# Mutating a nanobody against a transposase domain

A methionine on one of the target's helices lay in the middle of the binding site, flanked by other hydrophobic side chains, with polar ones a turn away. The target was a Tn5 transposase dimerisation domain-containing protein from Pseudomonadota, and the binder was a nanobody. All structures and outcomes here came from computer prediction, and none was measured.

Target sequence: MALSHPMEDCTKVLSNEEWKALYIREHQAATLPEEPPNIKQAIIWLGKLGGFMNRKGDNLPGSMTLWRGYENLKESMVMLHIIASQNCG

Starting nanobody: QVQLVETGGGLVQAGGSLRLSCAASGRLNSNWIMAWFRQAPGTEREFVALIRGDGNTKYADSVKGRFVISRDNDKNMAYLQMNSLKSEDTAIYYCGAVKVIGSNGGYYGVIEKYWGQGTQVTVSS

Folding the sequences together gives this model.
């Protein structure tokens, strides 16, 4: 699905929270861009979380690598929600 | 790269106490959040407690009032004092260290996270 339109912005396949968490993780940066990354960029970054090396000449990450990367991202988001919670009532 | 090593697990009678320790091999300053999670057989990993660099803590409802998390930033250590242990506390306990950063627009992101190997806690009735 994600590779059918690689230059479209990644919000077609990732939630707003997801792409922002991914961006911060990749760049270790406090400032988010005004525009979301495109799908190709997001796939490369997800792959890196799953073990993709992104060397010159490498193809895009495979499905298992992307899946591992996405699970890593989701784990980080669960921790963020716990950290950010103020009071549970 | 940070390595975390948990110690202090073991077998304990219900009603007893254990103190878990988590030693970090790298420098973990006040910008890091230290956390404990646990996983029992046949279940998913469950949040137990966390402590922020400023000393603020959060606990899962299941352990509030019985467990106390603390940290010693000078020694790169986190601790979990577990009191009034119950059989349902039986699990592998994992230490975690998480570095977060706030962003424009109020978002927070994880920029680094590490887990230890885990230490077994078994509570007998």
């Amino acid at each position: 699905m994600a590779l059918s339109h690689p230059m479209e912005d990644c919000t077609k396949v990732l939630s707003n929270e997801e792409w922002k968490a991914l961006y911060i993780r990749e760049h270790q940066a406090a400032t988010l861009p005004e525009e979301p990354p495109n799908i190709k960029q997001a796939i490369i970054w997800l792959g890196k979380l799953g073990g993709f090396m992104n060397r010159k000449g490498d193809n895009l990450p495979g499905s298992m690598t992307l899946w591992r990367g996405y699970e890593n991202l989701k784990e980080s988001m669960v921790m963020l929600h716990i950290i950010a919670s103020q009071n549970c009532g | 790269q940070v390595q975390l090593v948990e110690t202090g697990g073991g077998l304990v009678q219900a009603g007893g106490s254990l103190r878990l320790s988590c030693a970090a091999s790298g420098r973990l300053n006040s910008n890091w959040i230290m956390a404990w999670f646990r996983q029992a057989p046949g279940t998913e990993r469950e949040f137990v407690a966390l402590i922020r660099g400023d000393g603020n803590t959060k606990y899962a409802d299941s352990v509030k009032g019985r467990f106390v998390i603390s940290r010693d930033n000078d020694k790169n250590m986190a601790y979990l004092q577990m009191n009034s242990l119950k059989s349902e506390d039986t699990a592998i306990y994992y230490c975690g260290a998480v570095k977060v950063i706030g962003s424009n627009g109020g978002y927070y992101g994880v920029i680094e996270k590490y887990w230890g190997q885990g230490t077994q806690v078994t509570v007998s009735s």

Residues are numbered sequentially along each chain, not by an antibody scheme. Every mutation was in the nanobody, and each mutant was built from and compared with the working design, the best one so far.

1. With proline in place of Tyr107 and aspartate in place of Gly109, both in CDR3, the nanobody was expected to be a weaker binder. Tyr107 had hydrogen-bonded to target Lys20 and rested on target Leu32, while Gly109 had grazed target Ile24 and Leu80. The mutant could not be placed reliably, and either mutation could have been responsible.

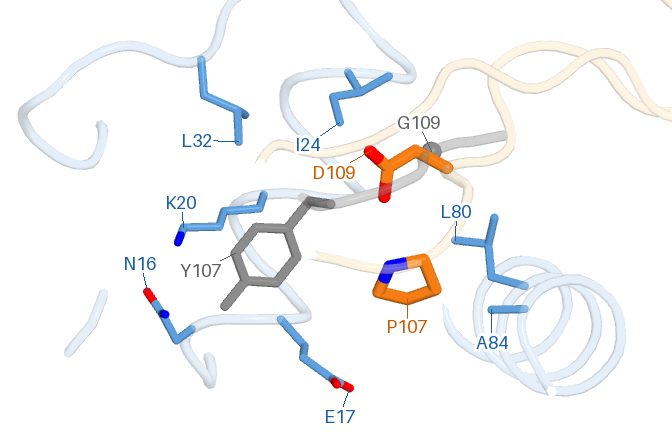
Pro107 and Asp109 overlaid on the earlier pose near target Lys20, Ile24, Leu32 and Leu80, with old side chains gray, new ones orange and target residues blue. Dashes in these pictures mark polar contacts in a single prediction; the text counts only contacts that most of the models share.

2. Aspartate in place of Lys113 left predicted binding about the same, and was not kept. This CDR3 lysine had formed a salt bridge with target Glu75 and a hydrogen bond with target Asn72, but sat near the target's positive Arg25. Aspartate paired with Arg25 instead, while nanobody Trp115 lost its hold on Glu75, so gains and losses may have cancelled.

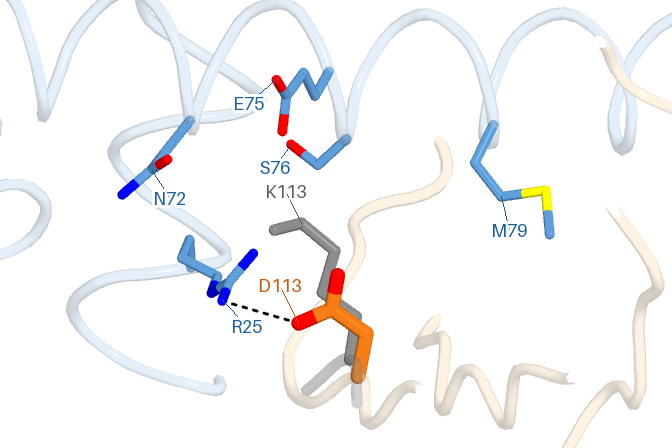
Aspartate in place of Lys113, with target Arg25, Asn72 and Glu75.

3. Valine in place of Ile33, in CDR1, was expected to make a stronger binder, and gave the new working design. Both side chains packed against target Ile83, and nanobody Lys58 lost a hydrogen bond to the backbone of target Ile82. These contacts did not explain the gain.

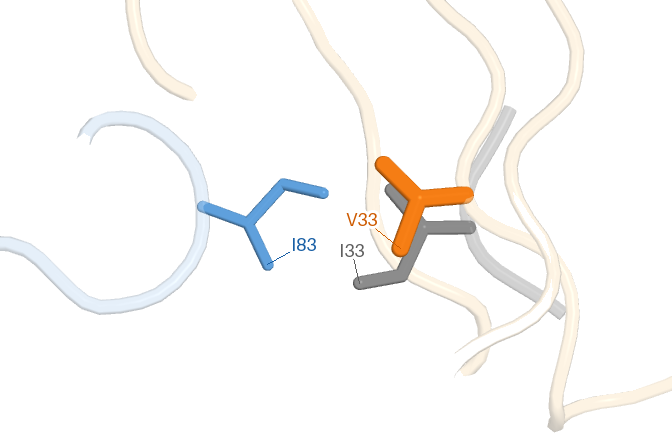
Valine in place of Ile33, beside target Ile83.

4. The mutant with glutamate in place of Leu50 was expected to be a far weaker binder. The CDR2 leucine had nestled against target Ile82 and Ile83, and no dependable pose emerged without it. Burying a charge against two hydrophobic side chains was probably too costly.

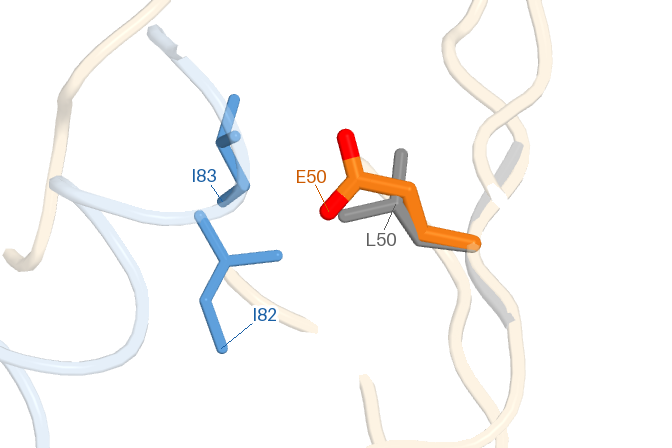
Glutamate in place of Leu50, overlaid on the earlier pose by target Ile82 and Ile83.

5. Phenylalanine in place of Tyr107, together with threonine in place of Val110, was expected to give a much weaker binder. In the working design, Tyr107 now lay on target Ile83, and Val110 on target Arg25, Ser76 and Leu80. The mutant's pose was uncertain. It lost one hydroxyl and added another at a partly hydrophobic contact, and the two effects could not be separated.

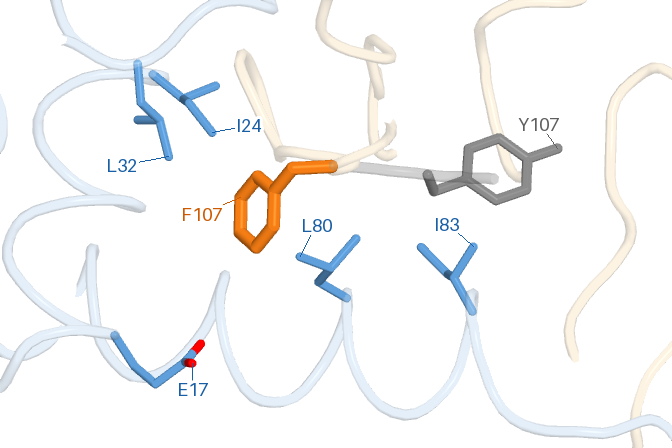
Phenylalanine in place of Tyr107, overlaid on the earlier pose near target Leu80 and Ile83.

6. With tyrosine in place of Val98 and isoleucine in place of Val110, the nanobody was expected to be a stronger binder, and both CDR3 mutations were carried forward. Val98 had touched target Met79 and Ile83; tyrosine kept Met79 and reached target Glu75, adding a hydrogen bond. Ile110 retained target Ser76 and Leu80 and traded Arg25 for Met79. Elsewhere, nanobody Phe47 also met Met79, and nanobody Arg52 bonded to the backbone of Ile83. Fuller coverage of the methionine may have helped, though this mutant could not divide the credit.

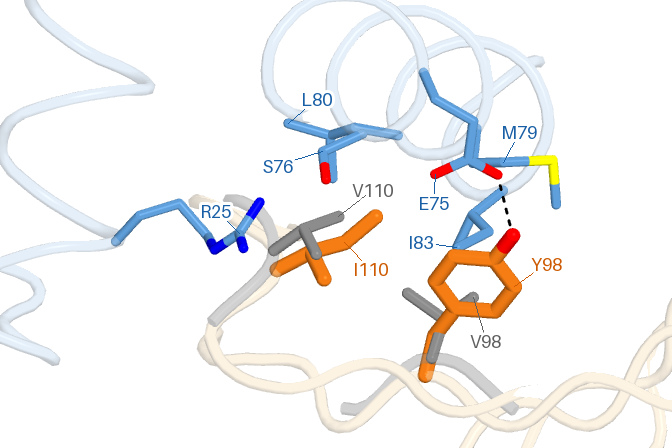
Tyrosine in place of Val98 and isoleucine in place of Val110, with target Glu75, Ser76, Met79 and Leu80.

7. Putting isoleucine back in place of Val33 was expected to yield a weaker binder, so valine stayed. Either residue touched target Ile83, but with isoleucine, nanobody Arg52 lost its packing and hydrogen bond there. The extra methyl group may have crowded this corner.

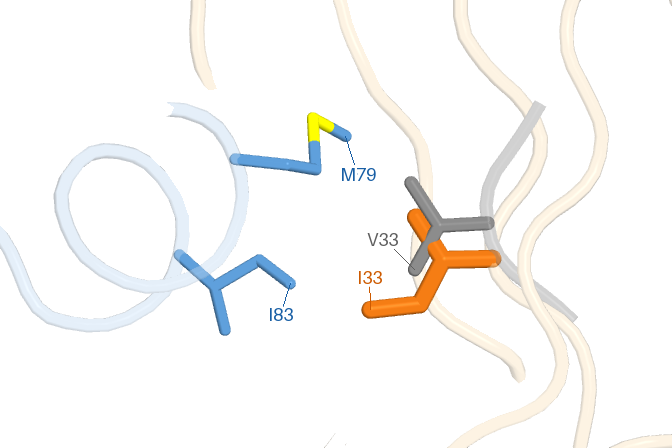
Isoleucine in place of Val33, with target Met79 and Ile83.

8. Tryptophan in place of Tyr107 and proline in place of Ile110 produced what was expected to be a far weaker binder. Tyr107 had covered target Ile83 and Ala84, and Ile110 target Ser76, Met79 and Leu80. No trustworthy pose was found. The larger ring, proline's restricted backbone or both might have disrupted the loop's fit.

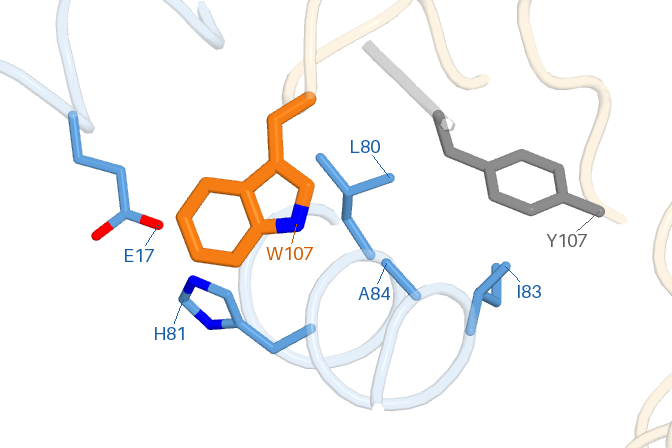
Tryptophan in place of Tyr107, overlaid on the earlier pose near target Leu80, Ile83 and Ala84.

9. With leucine in place of Tyr98, the design was expected to be a weaker binder. Leucine still packed against target Met79 but lost the packing and hydrogen bond with target Glu75. This single mutation suggested that tyrosine contributed in its own right, probably by spanning both residues.

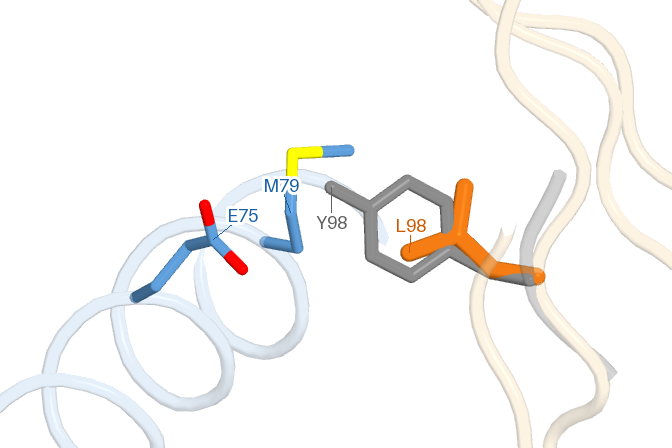
Leucine in place of Tyr98, beside target Glu75 and Met79.

10. Isoleucine in place of Lys113 was expected to make a weaker binder. Lysine's salt bridge to target Glu75 and hydrogen bonds to target Asn72 and Ser76 gave way to glancing contacts, and nanobody Tyr98 lost Glu75 too. Unlike aspartate earlier, isoleucine offered no replacement salt bridge, which may explain the difference.

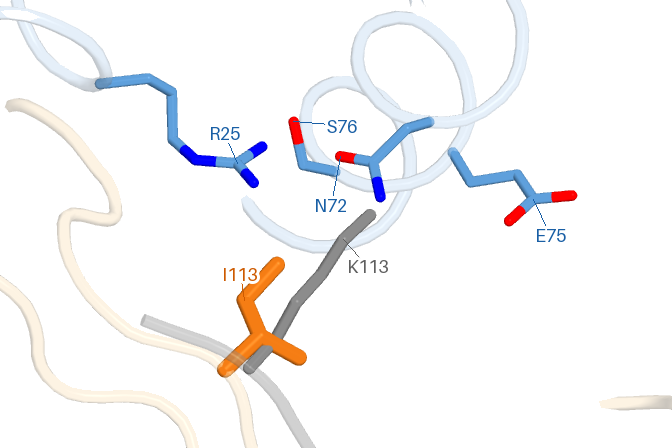
Isoleucine in place of Lys113, with target Arg25, Asn72, Glu75 and Ser76.

11. The mutant carrying serine in place of Gly109 was expected to be a weaker binder. Glycine had hardly met the target, whereas serine touched its Ala21, Ile24 and Arg25 and hydrogen-bonded to the Ala21 backbone. However, nanobody Phe47, Tyr98 and Ile101 each lost packing, suggesting that making room for a side chain disturbed the wider fit.

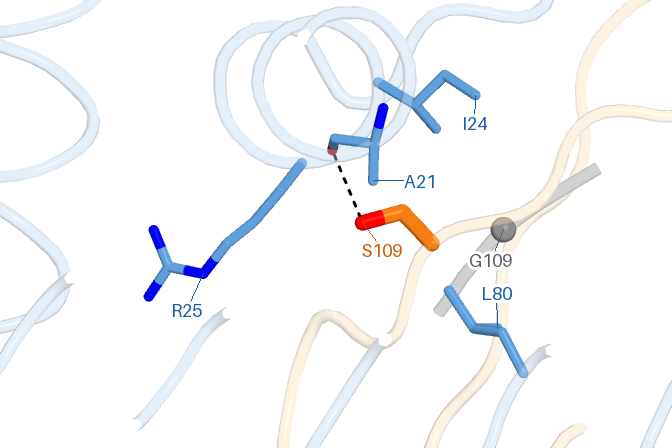
Serine in place of Gly109, near target Ala21, Ile24 and Arg25.

12. Glutamate in place of Ile111, in CDR3, was expected to give a far weaker binder. Both residues leaned on target Gln28, so that contact explained little. Elsewhere, nanobody Phe47, Tyr107 and Tyr108 parted from target Met79, Ile83 and Ala30, respectively. The charge may have shifted how the loop sat.

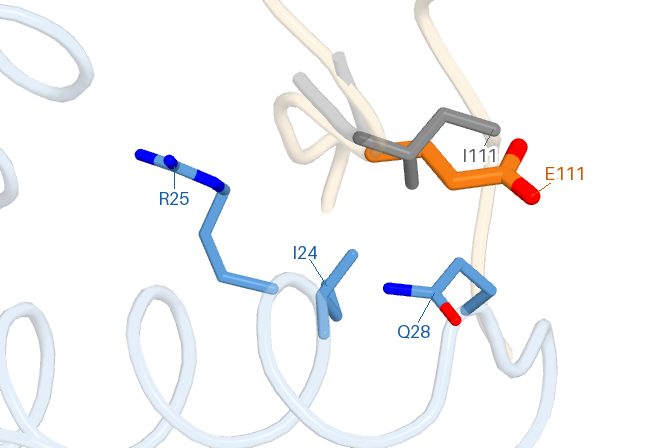
Glutamate in place of Ile111, with target Ile24, Arg25 and Gln28.

13. With glutamate in place of Tyr108, also in CDR3, the nanobody was expected to bind about as well as before, and the working design stood. Tyrosine had rested on target Ala30, while glutamate only brushed target Leu80 and Ile83. Other contacts came and went, and the ring appeared dispensable.

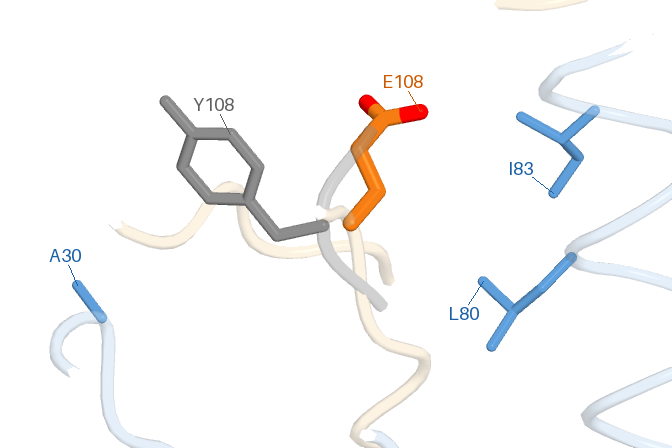
Glutamate in place of Tyr108, with target Ala30, Leu80 and Ile83.

14. Leucine in place of Ile111 made no clear difference to expected binding, and was not adopted. It kept the packing against target Gln28 and added a hydrogen bond to it from its own backbone. Set beside the glutamate result, this suggested that hydrophobic character mattered more than exact branching.

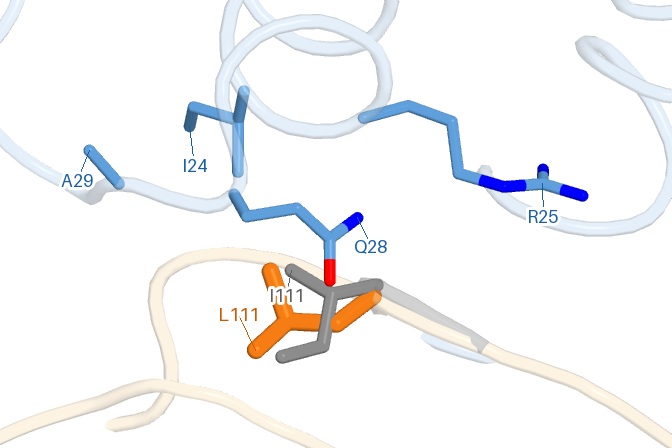
Leucine in place of Ile111, near target Ile24, Gln28 and Ala29.

15. Alanine in place of Tyr108 was expected to make a stronger binder, and joined the working design. Alanine preserved the contact with target Ala30, while nanobody Ile111 gained packing against target Ile24 and a backbone hydrogen bond to target Gln28. A small, uncharged side chain may have let the loop settle closer.

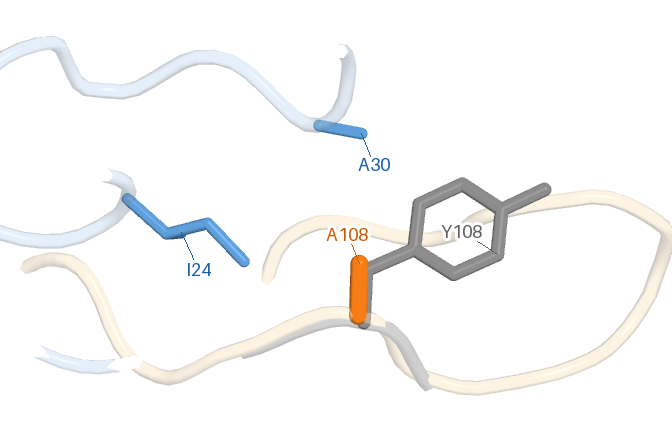
Alanine in place of Tyr108, with target Ile24 and Ala30.

16. With aspartate in place of Leu50, the mutant was expected to be a much weaker binder. Leucine had still been covering target Ile82 and Ile83, and the mutant had no reliable pose. As with glutamate, a negative charge seemed ill suited to this hydrophobic patch.

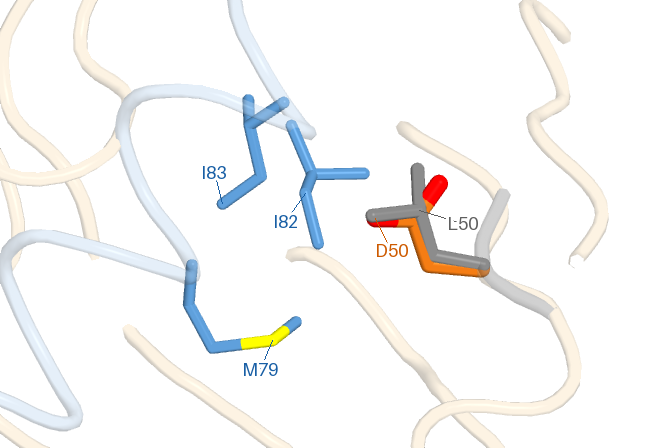
Aspartate in place of Leu50, overlaid on the earlier pose by target Met79, Ile82 and Ile83.

The best design was mutant 15, with valine in place of Ile33, tyrosine in place of Val98, alanine in place of Tyr108 and isoleucine in place of Val110. It was expected to be a far stronger binder than the starting nanobody, although confidence in its modelled interface was moderate.

Final nanobody: QVQLVETGGGLVQAGGSLRLSCAASGRLNSNWVMAWFRQAPGTEREFVALIRGDGNTKYADSVKGRFVISRDNDKNMAYLQMNSLKSEDTAIYYCGAYKVIGSNGGYAGIIEKYWGQGTQVTVSS

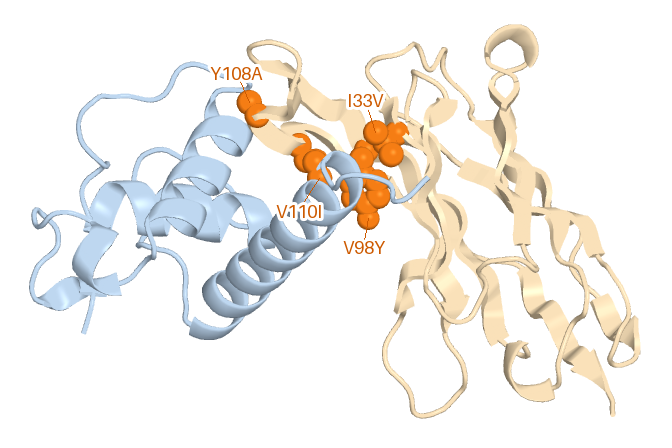
The final complex, with the target pale blue, the nanobody pale orange and side chains that differ from the start as orange spheres.

The predictions favored hydrophobic cover for the target's Met79, Leu80, Ile82 and Ile83, supplied by nanobody Phe37, Phe47, Leu50, Tyr107 and Ile110, with valine preferred to isoleucine at position 33. At the polar edge, they favored nanobody Tyr98, which spanned target Met79 and Glu75, and a residue at 113 able to form a salt bridge. Elsewhere in CDR3, they preferred a small alanine at 108, glycine at 109 and isoleucine or leucine at 111.

They argued most strongly against acidic residues at nanobody positions 50 and 111, and against the paired mutations tried at 107 and 110, neither of which was tested alone. Extra local contacts were not enough to improve predicted binding, as serine at 109 showed, so each side chain had to suit the fit of the whole interface.